# Nanobody variants against a Pseudomonas PDZ domain-containing protein

The target is a PDZ domain-containing protein from Pseudomonas.

Target sequence: MKGRFRLGAFVRNLNDLERQLLQINQGVVVRTIVDDSPAHKADVLLGDMLVAIDGEKISNEEGFTKMIAARRGQAVRLALIRNGTPLSKIIQVGK

Starting nanobody, numbered sequentially along the chain: QVQLQESGGGLVQPGGSLRLSCAASGFLSQILLMYWVRQAPEKGLEWVSTIQIIDGATYYKDSVKGRFTVSRDNAKNTLYLQMNSLKPEDAAQYYCAALKQFRGGLERYRGQGTQVTVSS

Predicted complex (target, then binder):
């Protein structure tokens, strides 16, 4: 299936305890990175918590998937948290 | 692999105080926060308090605000819970826990617990 890895980062939702502990009501956690994908090339890592795309908050896995689909072929600014530190990555979403 | 050992539980009268301690050991890098949960007999686990490691921010369950204080001694890798004005409903097994962010996602670690009993 050509082009199915528009980003190559597969995610899961935060559960209720994680949201309570982190005091956050947004974000998803990276579970899988496809080698040589846009996410891999942009230095997105397993365990990163993805929180926003182009300043728009990521609410859950479904929202993340829709936000990426809406940005096919575009460069996006991905905000994430790694080891408690906010980071920003520029990722070229595949067509 | 994080190992957590609680201590400081015991029997106290209503209105009394206890200080719980939790010694952390093992691979402690990448811990985002430490927290306390408790479990009364025949009840589920209940979150009590959290301290975030990087900035020291603290959060409390509403029913313990103003009575409980969570703190951490970074040099000793020890988490504390100061419990004042204890009520019968605070009686529970108290567990120290940690949330770690590393390769593979978020992982939770929990100790074996220490018992707090409140009775007249």
């Amino acid at each position: 299936m050509k082009g199915r890895f528009r980003l190559g980062a597969f995610v899961r939702n935060l559960n209720d305890l994680e949201r309570q502990l982190l005091q956050i009501n947004q974000g998803v956690v990276v579970r899988t990175i496809v080698d040589d994908s846009p996410a891999h090339k942009a230095d997105v890592l397993l365990g990163d918590m993805l929180v926003a795309i182009d300043g728009e908050k990521i609410s859950n896995e479904e929202g993340f998937t829709k936000m990426i689909a809406a940005r096919r072929g575009q460069a996006v600014r991905l905000a994430l948290i790694r080891n408690g530190t906010p980071l920003s990555k520029i990722i070229q979403v595949g067509k | 692999q994080v190992q957590l050992q609680e201590s400081g539980g015991g029997l106290v009268q209503p209105g009394g105080s206890l200080r719980l301690s939790c010694a952390a050991s093992g691979f402690l890098s990448q811990i985002l926060l430490m927290y306390w949960v408790r479990q009364a007999p025949e009840k589920g686990l209940e979150w009590v308090s959290t301290i975030q490691i990087i900035d020291g921010a603290t959060y409390y369950k509403d029913s313990v605000k103003g009575r409980f204080t969570v703190s951490r001694d970074n040099a000793k890798n020890t988490l504390y819970l100061q419990m004042n004005s204890l009520k019968p409903e605070d009686a529970a097994q108290y567990y120290c826990a940690a949330l770690k962010q590393f390769r593979g996602g978020l992982e939770r670690y929990r100790g074996q617990g220490t018992q707090v009993t409140v009775s007249s």

All structures and binding outcomes here are computed predictions, not measurements.

## 1. T50N and G105E

The T50N, G105E mutant is predicted to bind worse than the starting design. Originally, T50 in CDR2 grazes target L21, and G105 in CDR3 lies just within reach of target V29 and G47. Glutamate may be too large for the glycine's place, but the mutant has no reliable pose, and either mutation could be responsible.

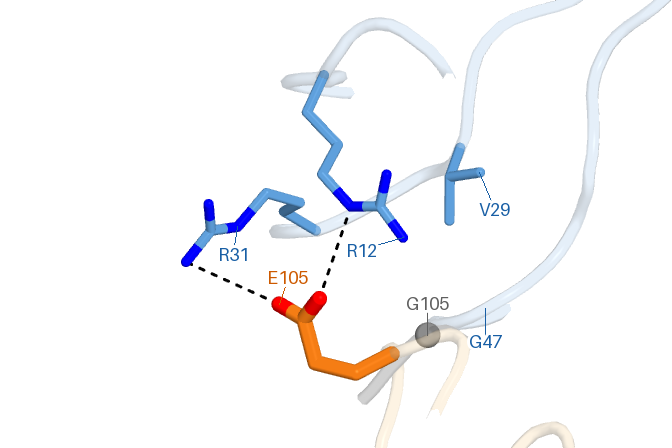
G105E near target R12, V29, R31 and G47, with the old residue gray, the new one orange and the target's residues blue. Dashes in these pictures mark polar contacts in a single prediction; some don't hold up in repeat predictions, and the text doesn't count them.

## 2. G105A and L106P

With G105A and L106P, the nanobody scores far below the starting design. Binder L106 normally rests against target E18 and V29. Proline shortens that side chain and both mutations restrict the backbone, so CDR3 may lose its fit, although no dependable pose is available to show this.

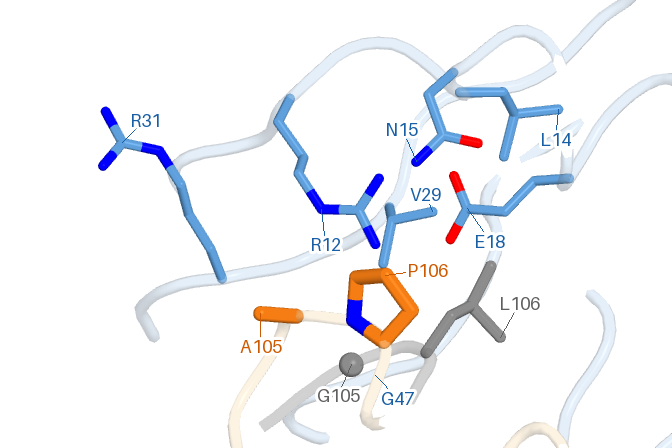
L106P and G105A near target E18, V29 and G47.

## 3. R108Q

R108Q is predicted to bind better and becomes the current lead. The CDR3 arginine lies against L17 in a target helix, whereas glutamine only brushes L17 and E18. The contacts do not explain the gain, though a neutral side chain may be easier to accommodate beside leucine.

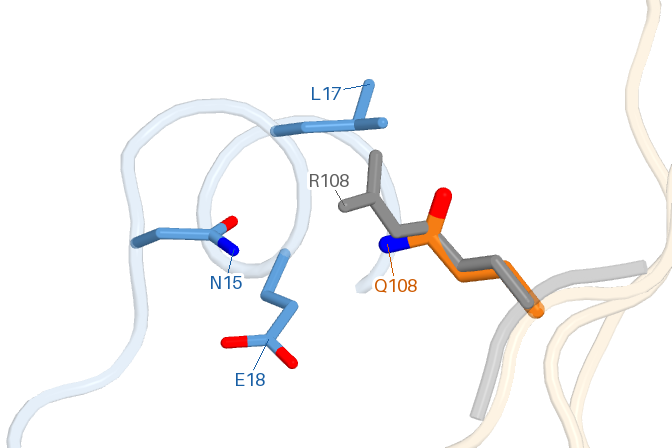
R108Q beside target N15, L17 and E18.

## 4. F102T

F102T scores above the current lead and is carried forward. Both side chains at this CDR3 position merely skim target L46 and G47, but neighboring binder Q101 gains a hydrogen bond to the backbone of target G84. The smaller residue may help indirectly by letting the loop settle.

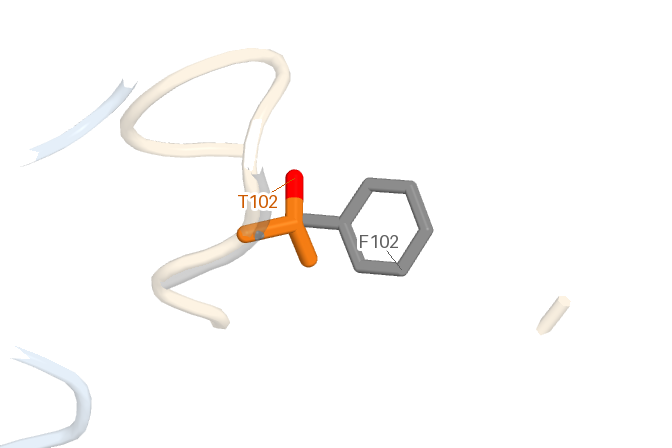
F102T, with no target residue close enough to be drawn.

## 5. L28T, R103A and L106F

Combining L28T, R103A and L106F gives worse predicted binding. Position 28 in CDR1 has no steady contact either way. In CDR3, A103 trades the arginine's packing on target L45 for a backbone-to-backbone hydrogen bond with G47, and F106 adds target L22 to E18 and V29. Binder L99 gains target L21, while binder I54 loses G84. Added contacts thus need not improve a design, and the cost cannot be assigned to one mutation.

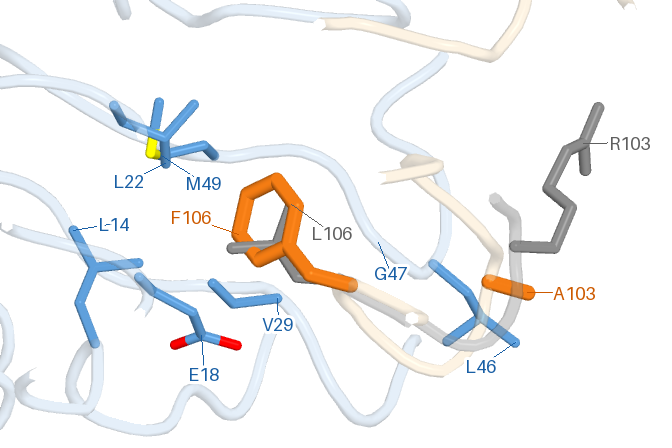
L106F and R103A with target E18, L22, V29, L46 and G47.

## 6. Q30G and I54W

The Q30G, I54W mutant scores far below the current lead. Glycine removes the hydrogen bond and packing that CDR1 residue Q30 makes with target N83. In CDR2, W54 keeps contact with target G84 and reaches L22, but binder Q101 loses its hydrogen bond to G84.

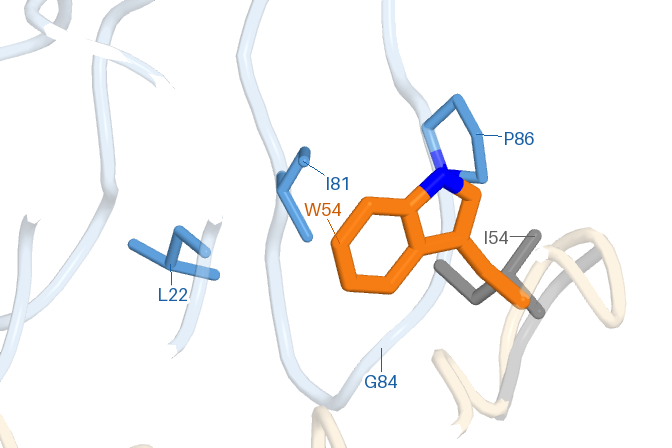
I54W near target L22, I81, G84 and P86, with the old binder laid onto the new pose.

## 7. I54W

I54W alone is also predicted to bind far worse. Like isoleucine, tryptophan packs only against target G84. Binder Q101 and R103 gain packing on target G47 and L46 respectively, yet the Q101 bond to G84 again disappears. In this background, the large ring seems to disturb CDR3 without finding a good seat itself.

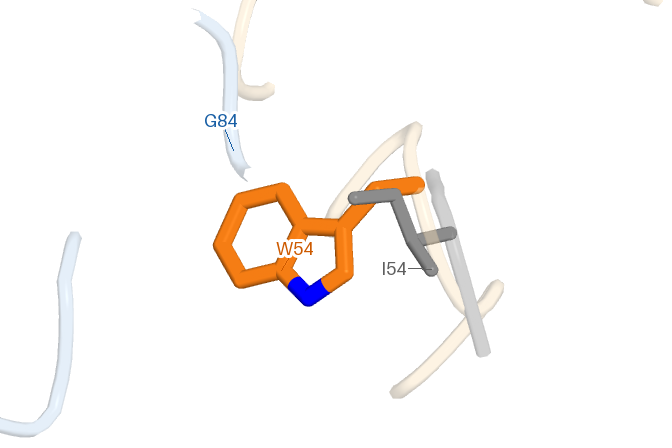
I54W beside target G84.

## 8. Q101H

Q101H falls far below the current lead. The glutamine hydrogen-bonds to the backbone of target G47, I81, N83 and G84 and packs against R82 and N83; with histidine, no credible pose emerges. A rigid ring probably cannot reproduce the reach and the donor and acceptor geometry of the amide.

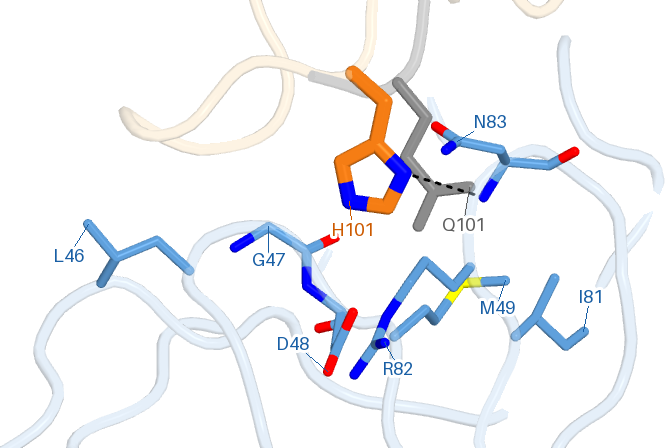
Q101H among target G47, I81, R82 and N83.

## 9. Q52R

Q52R scores about level with the current lead and is not kept. The CDR2 glutamine has only glancing contact with target L21 and L22, and arginine finds no steady partner. Binder I54 also slips off target G84, at no evident cost.

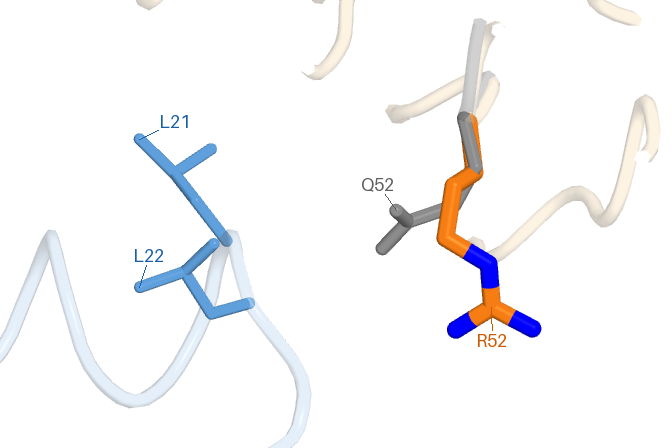
Q52R near target L21 and L22.

## 10. L33V, Q52R and I54W

Together, L33V, Q52R and I54W are predicted to bind better, and all three enter the current lead. V33 in CDR1 keeps target L22 but releases L21. R52 now hydrogen-bonds to the backbone of target Q23, and W54 lies across L22, I24, I81 and P86, a nonpolar patch suited to a broad ring. Elsewhere, binder L32 gains target L22, framework W47 gains Q23, and T50 bonds to the backbone of L21.

Since I54W alone scores poorly and Q52R alone is neutral, the benefit depends on context. The shorter valine may let CDR2 seat differently, but no mutant isolates it.

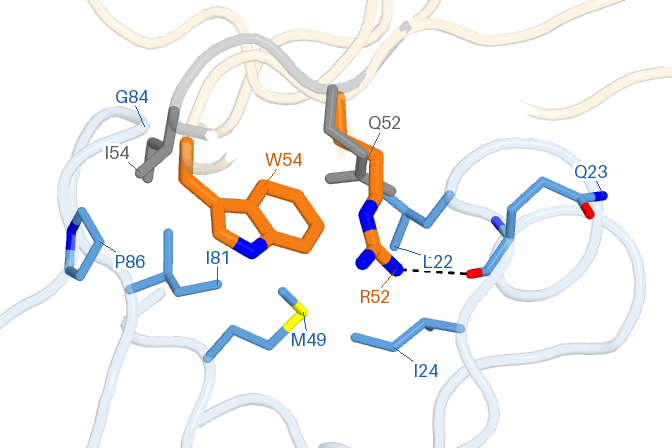
I54W and Q52R with target L22, Q23, I24, I81 and P86, with the old binder laid onto the new pose.

## 11. V33G and Y35R

Predicted binding is far worse with V33G and Y35R. Binder V33 and Y35 cover target L22 and L21 respectively, whereas G33 hardly reaches L21 and R35 hydrogen-bonds to Q20. The pose shifts, and binder R52 replaces T50 in bonding to the L21 backbone. The new polar contacts apparently cannot repay the lost packing on the two leucines.

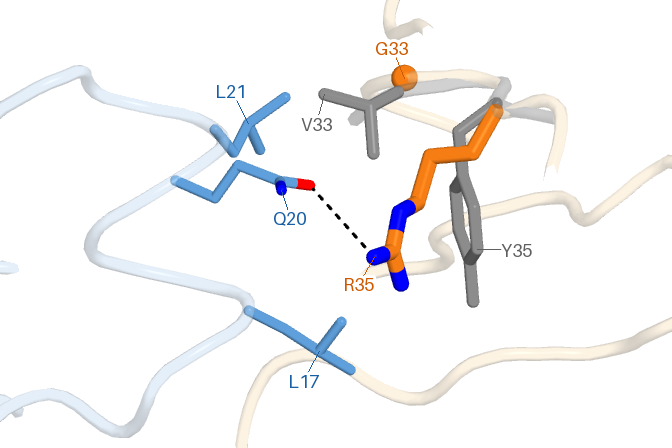
Y35R and V33G near target L17, Q20 and L21, with the old binder laid onto the new pose.

## 12. L99D

L99D scores below the current lead. The CDR3 leucine packs against target L21 and L22, while aspartate only grazes L21. Binder L106 takes up contact with both leucines, but W47 loses target Q20 and T50 loses its backbone bond. A carboxylate is probably costly against this nonpolar surface.

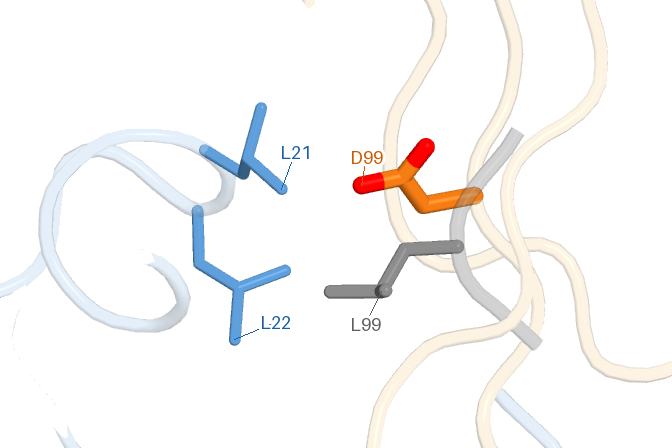
L99D beside target L21 and L22.

## 13. L32M, R52Y and Q101E

The mutant carrying L32M, R52Y and Q101E is predicted to bind far worse, and its pose is uncertain. In the current lead, L32 contacts target L22, R52 bonds to Q23, and Q101 holds its backbone network. Glutamate lacks the amide's hydrogen bond donor, which makes it a plausible cause, though the other mutations may contribute.

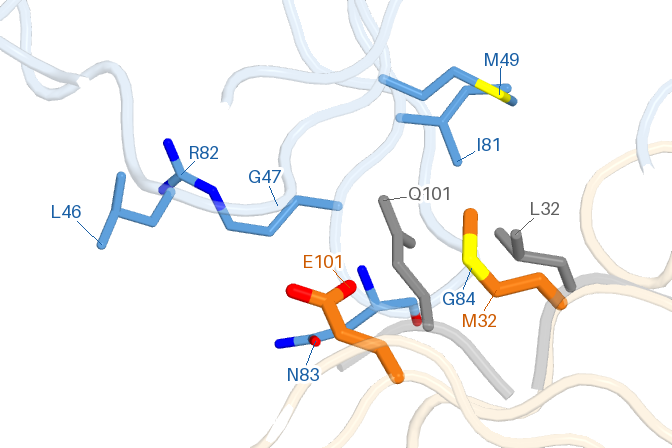
Q101E and L32M near target G47, I81, N83 and G84, with the mutant laid onto the earlier design's pose.

## 14. Q30T

Q30T leaves predicted binding about unchanged, so the current lead stays. Threonine still packs against target N83 but lacks the glutamine's hydrogen bond, suggesting that this bond is worth little.

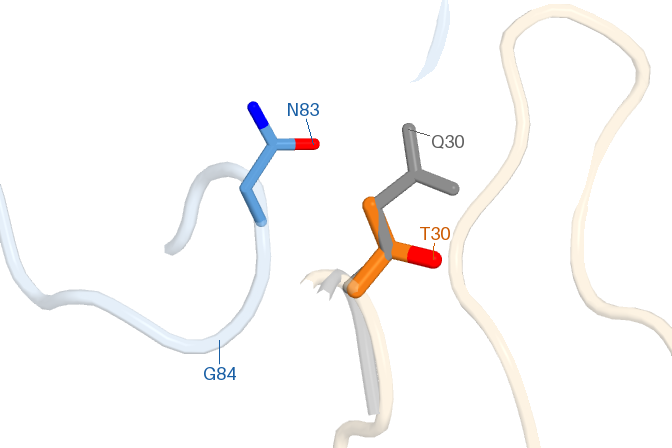
Q30T beside target N83 and G84.

## 15. Q30G and R103A

The pair Q30G and R103A scores above the current lead and replaces it. G30 gives up the bond and packing with target N83, and A103, like the arginine, only skirts target L46 and G47. Binder Q101 gains packing on target I81, so trimming peripheral side chains may let it sit more snugly. Neither mutation can be credited alone, and both appear earlier in lower-scoring combinations.

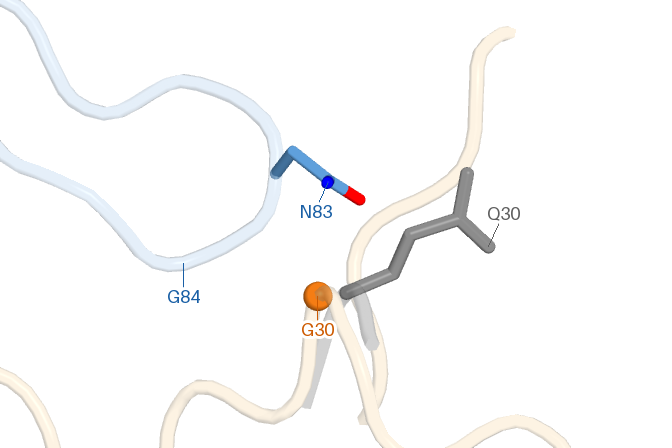
Q30G beside target N83 and G84.

## 16. L32S and W54Y

L32S with W54Y is predicted to bind far worse. Serine retains only a trace of the leucine's contact with target L22, and tyrosine keeps I81 and P86 but loses L22 and I24. Although binder Q101 gains packing on target N83, both mutations uncover L22, which probably contributes to the drop.

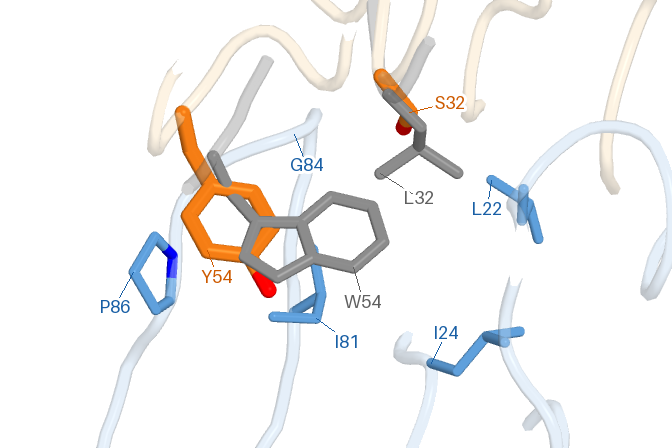
W54Y and L32S with target L22, I24, I81 and P86.

## 17. A103T

A103T scores about the same as the current lead and is not retained. Both residues make only marginal contact with target L46 and G47, consistent with a tolerant position at the interface's edge.

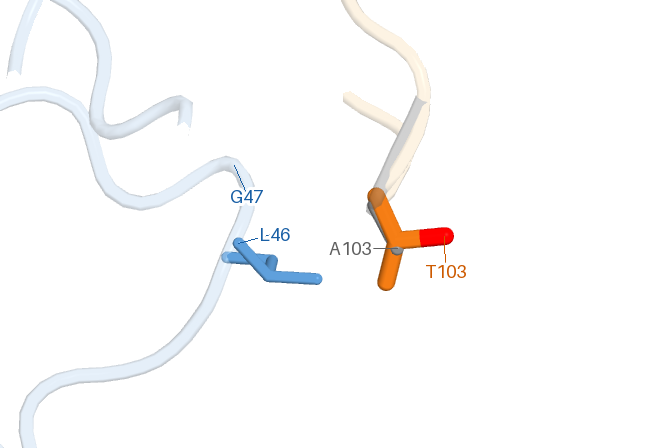
A103T near target L46 and G47.

## The final design and what the target wants

The best design is mutant 15, which carries Q30G, L33V, Q52R, I54W, F102T, R103A and R108Q. It is predicted to bind far better than the start, with a confidently modelled interface.

Final sequence: QVQLQESGGGLVQPGGSLRLSCAASGFLSGILVMYWVRQAPEKGLEWVSTIRIWDGATYYKDSVKGRFTVSRDNAKNTLYLQMNSLKPEDAAQYYCAALKQTAGGLEQYRGQGTQVTVSS

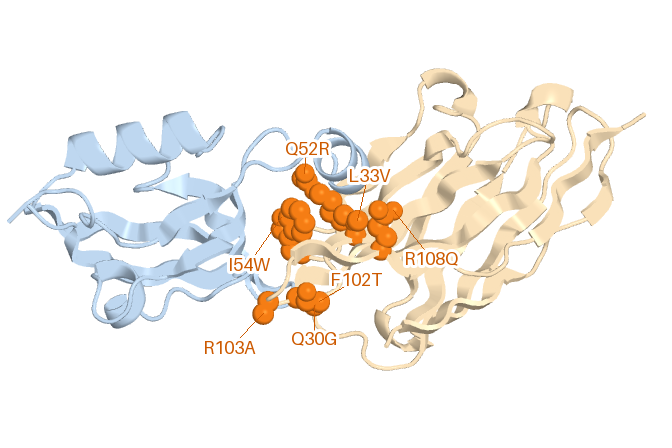
The final complex, with the target pale blue, the binder pale orange and side chains that differ from the start as orange spheres.

The predictions favor glutamine at binder position 101, hydrogen-bonded to the backbone of target G47, I81, N83 and G84. They also favor nonpolar cover for target L21 and L22, supplied by binder L32, V33, Y35 and L99. Tryptophan at 54 extends this cover to target I24, I81 and P86, but is favored only alongside V33 and R52. Binder T50 and R52 add backbone hydrogen bonds, while W47, Y59, L106 and Q108 pack along the target stretch from E18 to Q23.

At the periphery, the predictions favor small or neutral residues at binder positions 30, 102, 103 and 108. They disfavor histidine at 101 and aspartate at 99. Judging only from combined mutations, they also disfavor glutamate at 101, stripping the nonpolar side chains from 32, 33 and 35, and replacing G105 or L106.